# Step by step along a minibinder for a SiaC family phosphoprotein domain

Let's begin with a tryptophan. It sits on a strand of the target, a SiaC family regulatory phosphoprotein domain from Flavobacteriales, and it offers a binder a broad, greasy, aromatic surface. Around it lie other nonpolar side chains and, close by, a striking number of acidic ones.

Here is the target sequence: MKFHNLCIGTNGSFEVYQKITNLLGVNPNEEEGFEIWTYQVVTYEEDEYFDYINAFLNLLEPNFEKLKDLNIYQEDVTIWLFYEYEKQCSMSFNPQETKRLGESGVSLNIDCIKKEIYK

And here is the starting minibinder, 87 residues long: SSTRQTLSRQVGLLLVKANKFIEIGNTPSAEQTVKEMVELSRELFERNPEAAKRSAKNVAKFFKKKGEEEFAEIFKKLAEEFEELIN

Computed backbone of the complex, before any changes:
């Protein structure tokens, strides 16, 4: 199971939280504002690859200036893959998306957690 | 400042992580992540007491809505401690 997250710091303002939702046009995981506005896309092992880096950058790039008007800078934005894997944590990054990500100034976080017998 | 924003962002990212561990039933990792959140919240308080108080209140609300009463109580008490220290 892969949790693909777009995380945006809000400084705890619910007003800012609502403005991010309206600006990006996607619904966050939680209805109410917290320190982090999070939009999540979940895929399973049998699902087609989700191109989360490009999808999230498509949401962000037209809106960086408006985000700055809300005191949200690229350093407040994190693209986060939480990857619960069964056998192997395998991923690849092509040169175009790594260049785009580097130029965007946003962070990429990756957590790979092996699915264990802890339930 | 960017330092204050960075620490507040890090607490928020730890909350997202703790919630993922809760959702998948990894209680030990959720508890460890919450301990890290407390430590980082105290560091945030040294730099921006009002931001630390606000963050702790928001985290407490989040956990209360999730039904995580013990985690919610931790951050409620932390927010009360920070408010006392500010006053």
């Amino acid at each position: 199971m892969k949790f693909h997250n777009l995380c945006i710091g809000t400084n705890g303002s619910f007003e800012v939280y609502q403005k991010i939702t309206n600006l990006l046009g996607v619904n966050p995981n939680e209805e109410e504002g917290f320190e982090i506005w999070t939009y999540q896309v979940v895929t399973y092992e049998e699902d087609e690859y989700f191109d989360y880096i490009n999808a999230f950058l498509n949401l962000l790039e037209p809106n960086f200036e408006k985000l700055k008007d809300l005191n949200i800078y690229q350093e407040d934005v994190t693209i986060w893959l939480f990857y619960e894997y069964e056998k192997q944590c395998s991923m690849s990054f092509n040169p175009q998306e790594t260049k785009r990500l580097g130029e965007s100034g946003v962070s990429l976080n990756i957590d790979c957690i092996k699915k264990e017998i802890y339930k | 400042s960017s330092t204050r924003q960075t620490l507040s962002r890090q607490v928020g990212l730890l909350l997202v992580k703790a919630n993922k561990f809760i959702e998948i039933g990894n209680t030990p990792s959720a508890e460890q992540t919450v301990k890290e959140m407390v430590e980082l919240s105290r560091e945030l308080f040294e730099r921006n007491p009002e931001a630390a108080k606000r963050s702790a209140k928001n985290v407490a609300k989040f956990f209360k809505k999730k039904g995580e009463e013990e985690f919610a109580e931790i951050f409620k008490k932390l927010a009360e401690e920070f408010e006392e220290l500010i006053n």

The tryptophan is target Trp80. In the starting model, binder helix 1 lies across it: Leu13 and Val16 pack on Trp80 and Ile36, while Lys17 touches Trp80 and pairs with Asp111. Helix 3 reaches the acidic stretch from Glu30 to Glu35.

Everything here is computed, not measured: a structure prediction model builds each variant, and its confidence in the interface sets the ranking. Whether any of these proteins really binds is unknown. Each step is compared with the best design so far, the baseline.

1. The first edit is K65H, on binder helix 3. Lys65 forms a salt bridge with target Glu32. In silico, the variant performs level with the baseline, which stays. His65 still packs against Glu32, and binder Asn19 picks up a hydrogen bond to Glu30. Histidine is usually less charged than lysine, so the salt bridge is probably weakened, but the ranking doesn't register a cost.

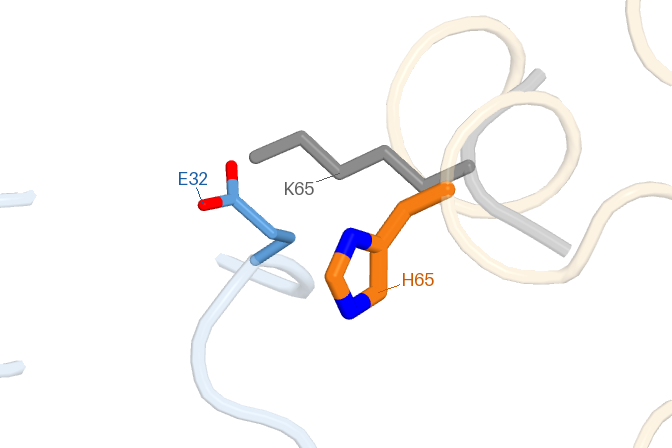
Close-up of K65H with target Glu32; the old side chain is gray, the new one orange and the target's residue blue. Throughout, dashed lines are the polar contacts of just the one model drawn; some don't hold up in repeat predictions, and the text doesn't count them.

2. Now to the middle of helix 1, with L13N. Leu13 packs on target Cys7, Ile36 and Trp80. This variant ranks far lower, and the baseline is kept. The model no longer settles on a trustworthy placement, so there are no new contacts to interpret. A likely reason is polarity: asparagine is a poor match for a largely nonpolar pocket.

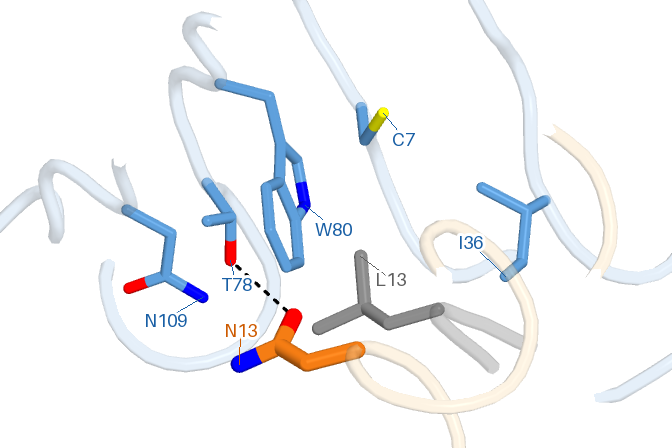
Close-up of L13N with target Cys7, Ile36, Thr78, Trp80 and Asn109.

3. This step carries three edits, S2L+Q5K+R9N, at the start of the binder. Ser2 has no steady partner, Gln5 only grazes Asn11 and Asp76, and Arg9 hydrogen-bonds to the backbone of Glu75 while packing on Asp76. The trio outperforms the baseline in silico and replaces it. Leu2 now rests on Glu75, Lys5 hydrogen-bonds to the backbone of Asn71, and Asn9 does the same with Asp76, which it also packs against. Elsewhere, Asn58 gains a hydrogen bond to Glu35. The added polar contacts may contribute, but the edits arrive together and can't be ranked among themselves.

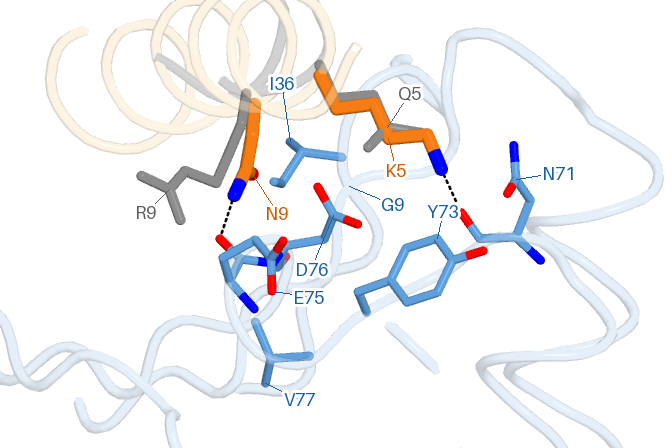
Close-up of R9N and Q5K with target Gly9, Ile36, Asn71, Tyr73, Glu75, Asp76 and Val77.

4. Next is R54E, on helix 3. Arg54 hydrogen-bonds to the backbone of target Asn11 and packs on Gly12. Reversing its charge leaves the ranking essentially where it was, so the baseline holds. Glu54 finds no steady partner, and Lys66 loses its salt bridge with Glu30. On the other side of the ledger, Lys5 gains one with Asp76, and binder Glu23 no longer sits near the like-charged Glu30. These gains and losses may roughly cancel.

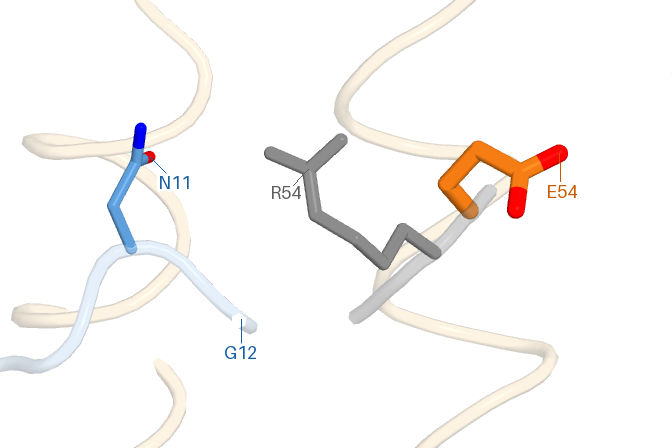
Close-up of R54E with target Asn11 and Gly12.

5. Three edits again: K5N+N9V+S55K. Lys5 and Asn9 hold the backbone hydrogen bonds we met two steps ago, and Ser55, on helix 3, packs on Glu35. By the model, this combination is less likely to bind, and it is set aside. Lys55 does gain a salt bridge with Glu35. But Asn5 has no steady contact, Val9 merely brushes Gly9, Ile36 and Asp76, and Leu13 lets go of Ile36 and Trp80. The lost polar and nonpolar contacts plausibly outweigh the new charge pair, though no single edit can be blamed.

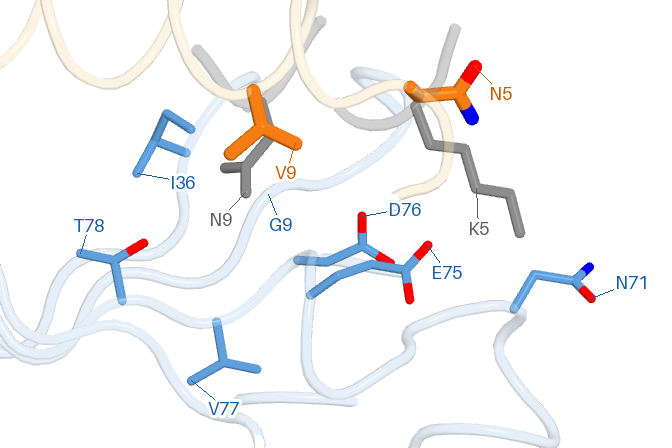
Close-up of N9V and K5N with target Gly9, Ile36, Asn71, Glu75, Asp76, Val77 and Thr78.

6. Back to position 54, this time with R54H. The old arginine is the one that touches Asn11 and Gly12. The result is a tie, and the baseline is unchanged. His54 hydrogen-bonds to the backbone of Gly12, so a polar contact survives in a smaller side chain. Leu13 loses Trp80 and Lys66 loses Glu30 in this model, yet the ranking barely responds, which the contacts alone don't explain.

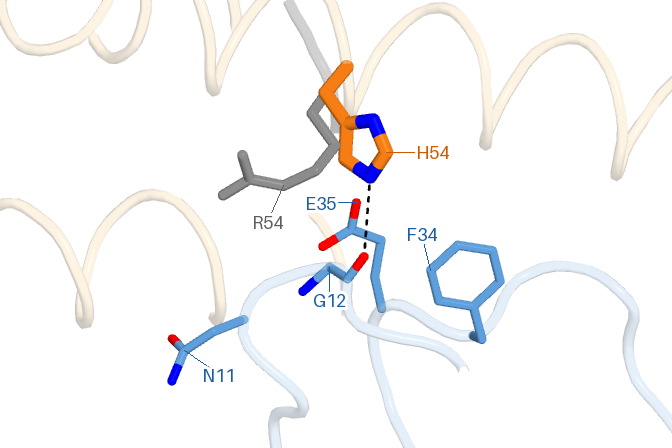
Close-up of R54H with target Asn11, Gly12, Phe34 and Glu35.

7. One edit, S8R, near the start of helix 1. Ser8 makes a hydrogen bond to target Glu35. The variant ranks far higher than the baseline and takes its place. Arg8 forms a salt bridge with Glu35 and packs on Asn11; nearby, Asn9 now packs on Gly9, and Phe62 on Glu31. Arg54 gives up its hydrogen bond to Asn11. The likely reason is charge: a long, positive side chain meets an acidic residue where a short, neutral one stood.

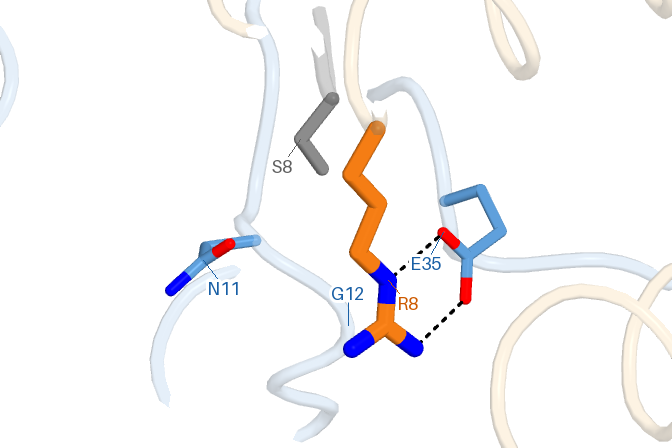
Close-up of S8R with target Asn11, Gly12 and Glu35.

8. Further along helix 1 comes F21L. Phe21 packs on target Phe82 and Ile113. What does losing the aromatic ring do? Nothing appreciable: the prediction is a draw, and the baseline stands. Leu21 packs on the same two residues, which suggests that this spot needs a nonpolar side chain more than a ring.

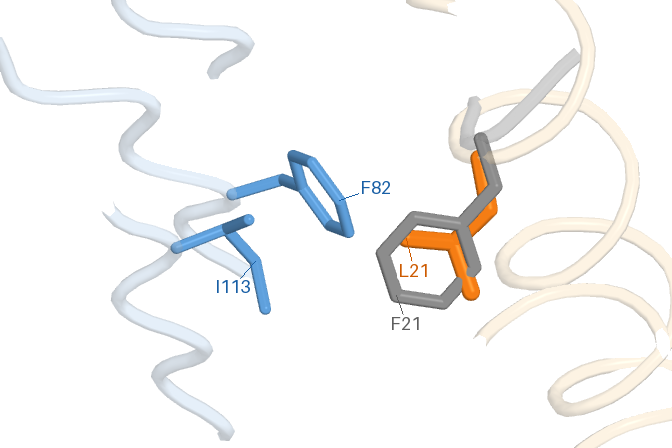
Close-up of F21L with target Phe82 and Ile113.

9. Here the edits are V16T+I24Q+K65Y. Val16 packs on Ile36 and Trp80, and Ile24 on Phe3 and Glu84; Lys65 has no steady target contact in this baseline. The set is expected to hurt binding badly, and it is not carried forward. The model gives no dependable arrangement of the two chains. Two nonpolar side chains on helix 1 become polar, a plausible cause, but the edits aren't tested separately.

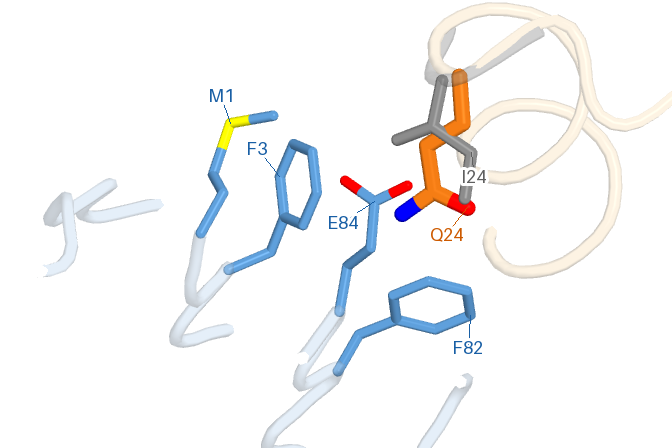
Close-up of I24Q, laid onto the earlier design's pose, with target Met1, Phe3, Phe82 and Glu84.

10. F21L returns, now in company: L2N+F21L+L85K. Leu2 only skims Glu75, Phe21 packs on Phe82 and Ile113, and Leu85, on helix 4, touches nothing steadily. The variant neither gains nor loses ground, so the baseline remains. Leu21 again covers Phe82 and Ile113, while Asn2 and Lys85 make no steady contact. With the one real contact site still nonpolar, a flat result is unsurprising.

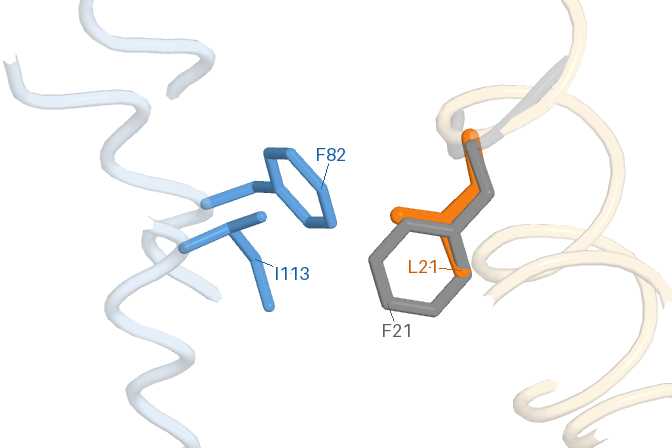
Close-up of F21L with target Phe82 and Ile113.

11. The next set is K17N+F21M+N26Y. Lys17 packs on Trp80 and bridges to Asp111; Phe21 has its usual two partners; Asn26, in a loop, packs on and hydrogen-bonds to Tyr118. This one underperforms in silico, and the baseline is retained. Asn17 still packs on Trp80 but lacks the salt bridge, Met21 keeps both partners, and Tyr26 trades Tyr118 for Ile113. Losing a positive charge beside Asp111 may matter, though the edits come as a package.

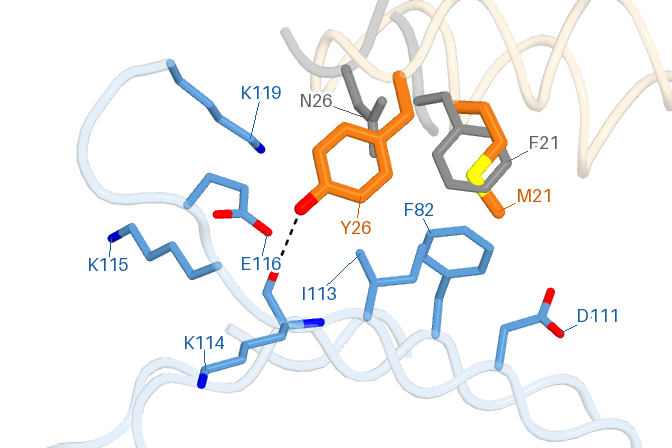
Close-up of N26Y and F21M with target Phe82, Asp111, Ile113, Lys114, Lys115, Glu116 and Lys119.

12. Now G25R+N58F+F62L. Gly25, in a loop, comes only marginally near Tyr118. On helix 3, Asn58 packs on Phe34 and Glu35 and hydrogen-bonds to Glu35, while Phe62 packs on Glu31 and Glu32. The trio falls far below the baseline and is dropped. With no reliable pose, its contacts can't be read. The larger side chain at 25 and the lost polar group at 58 are both suspects, and this step can't separate them.

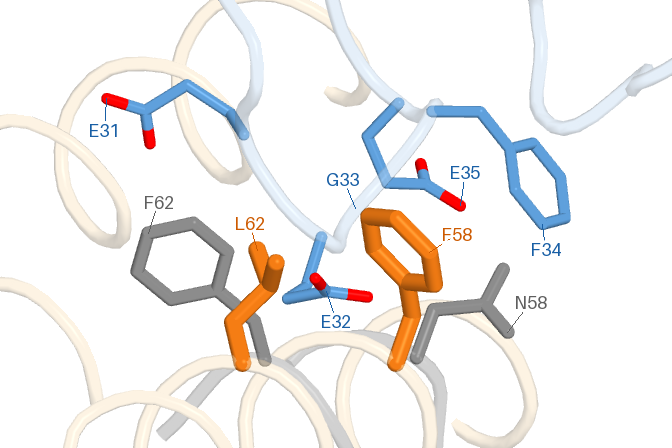
Close-up of N58F and F62L, laid onto the earlier design's pose, with target Glu31, Glu32, Gly33, Phe34 and Glu35.

13. Position 62 comes up again in I24V+K57E+F62V. Ile24 packs on Phe3 and Glu84, Lys57 has no steady target contact, and Phe62 packs on Glu31 and Glu32. The model rates this set more likely to bind, and it becomes the new baseline. Val24 keeps both partners, Glu57 still has none, and Val62 retains only Glu32. The listed contacts don't explain the improvement, and the credit can't be divided.

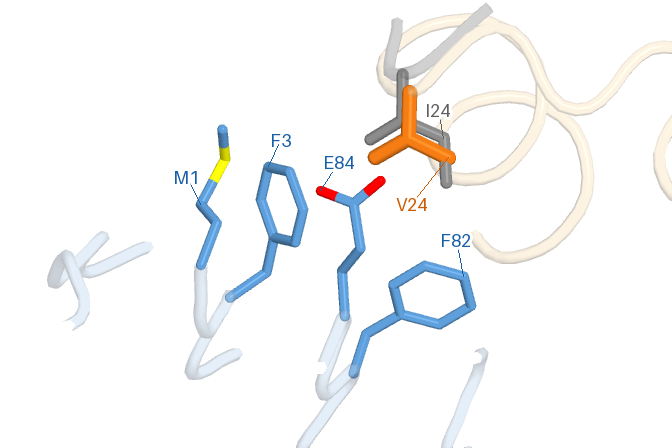
Close-up of I24V with target Met1, Phe3, Phe82 and Glu84.

14. We revisit position 8 with R8T. Arg8 packs on Asn11 and Gly12 and pairs with Glu35. The threonine version ranks lower, leaving the baseline in place. Thr8 hardly reaches those three residues, although Asn9 gains a hydrogen bond to Asn11. Here a short, uncharged side chain probably can't replace the salt bridge.

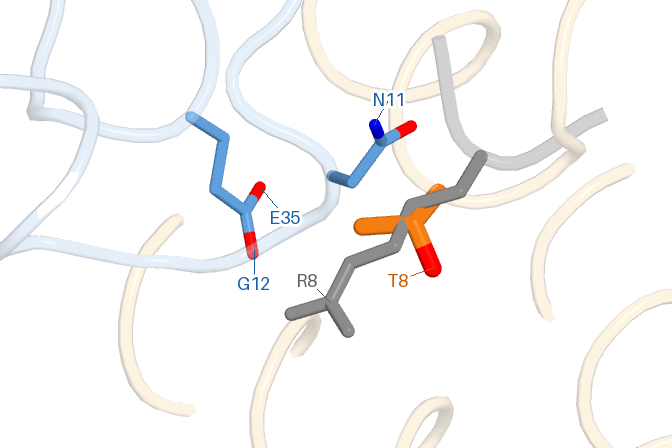
Close-up of R8T with target Asn11, Gly12 and Glu35.

15. A single edit in the loop after helix 1: G25I. Gly25 has only a marginal contact with Tyr118. The predicted effect is severe, far below the baseline, which stays. The model offers no pose it trusts. Isoleucine is much bulkier than glycine, so size is a reasonable suspect, but the contacts can't confirm it.

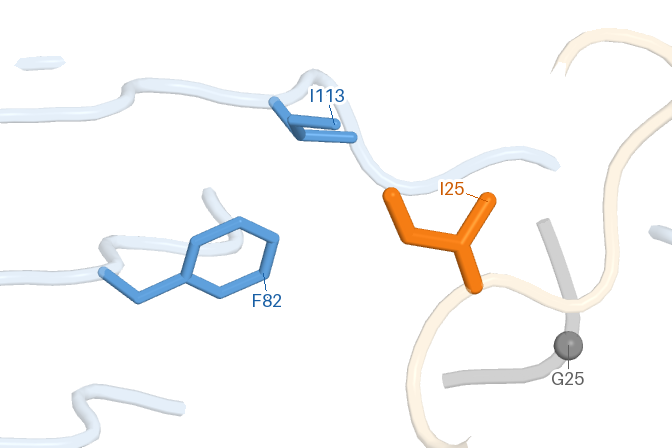
Close-up of G25I, laid onto the earlier design's pose, with target Phe82 and Ile113.

16. Then E23F+Q32E+A60G. Glu23, on helix 1, packs on target Phe3; Gln32 and Ala60 have no steady target contact. The variant comes out on a par with the baseline, so nothing changes. Phe23 packs on Met1 as well as Phe3, and the other two positions remain without contacts. The extra nonpolar contact suits its neighbors, but it earns no visible advantage in this set.

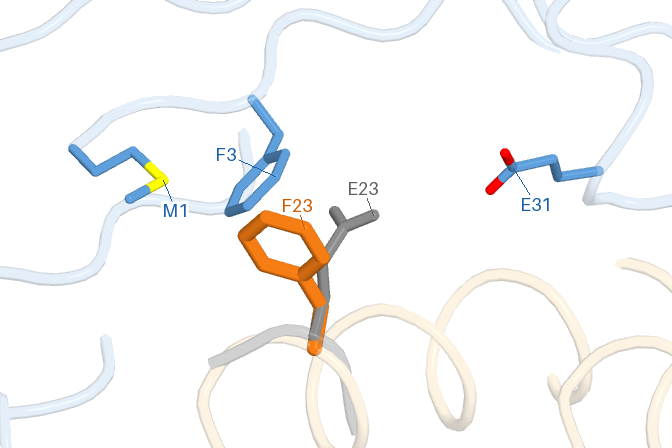
Close-up of E23F with target Met1, Phe3 and Glu31.

17. Finally, V24K. Val24 packs on Phe3 and Glu84. Lysine could pair with that glutamate, so does it help? By the model it is less likely to bind, and the baseline is kept. Lys24 does form the salt bridge and still packs on both residues. However, Lys20 loses its salt bridge with Glu32, and Val16 shifts from Ile36 to Glu32. The local gain may be offset by those losses.

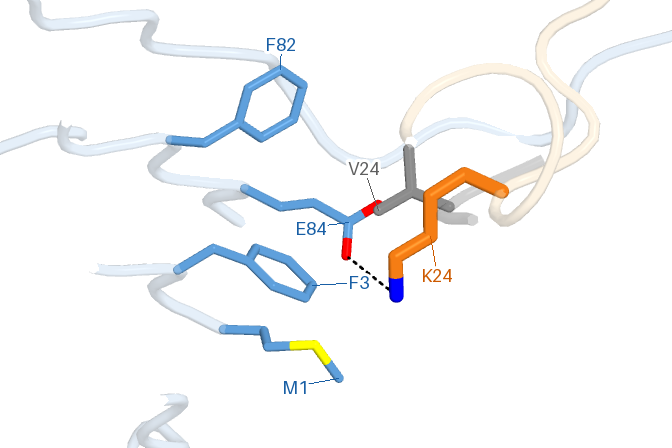
Close-up of V24K with target Met1, Phe3, Phe82 and Glu84.

The overall best is therefore the baseline set by I24V+K57E+F62V, which also carries S2L, Q5K, R9N and S8R. It ranks far above the starting design, with a confidently predicted interface.

The final sequence: SLTRKTLRNQVGLLLVKANKFIEVGNTPSAEQTVKEMVELSRELFERNPEAAKRSAENVAKVFKKKGEEEFAEIFKKLAEEFEELIN

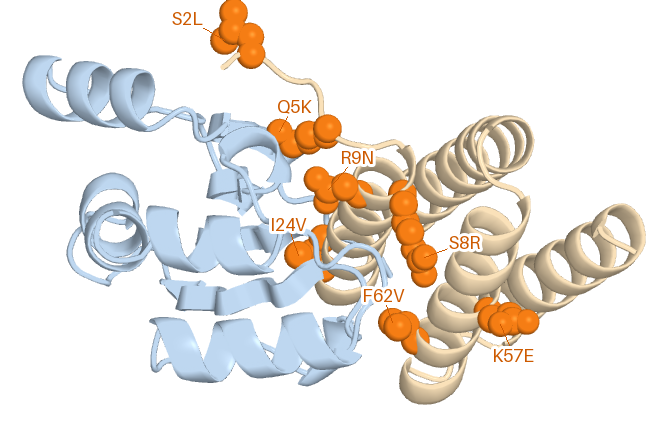
The whole final complex, with the target pale blue, the binder pale orange and the side chains that differ from the start shown as orange spheres.

So what does this target want from a binder? The predictions favor a nonpolar stripe along helix 1. Leucine at 13 fills the site by Cys7, Ile36 and Trp80, and asparagine there is strongly disfavored. Valine at 16 continues the stripe; its threonine swap was tested only within a failing set. Position 21 accepts phenylalanine or leucine against Ile113 and Phe82. At 24, a nonpolar side chain beside Phe3 looks preferable: lysine ranks lower even with a salt bridge to Glu84.

Around that stripe, the predictions favor positive charge aimed at acidic residues. Arginine at 8, facing Glu35, has the clearest support, since gaining it helps and replacing it with threonine hurts. Lys17 by Asp111, and Lys20 and Lys66 by Glu32 and Glu31, fit the same pattern, with less direct evidence. Lys5 and Asn9 add polar contacts at the edge, but they were only tested alongside other edits. On helix 3, Asn58 serves Phe34 and Glu35, while valine at 62 belongs to a successful set whose credit is shared.

What to avoid, then, is polarity in the middle of the stripe and bulk at Gly25, where isoleucine alone is costly. And don't count contacts too literally: position 54 tolerates even a reversed charge, and a new salt bridge doesn't guarantee a better prediction.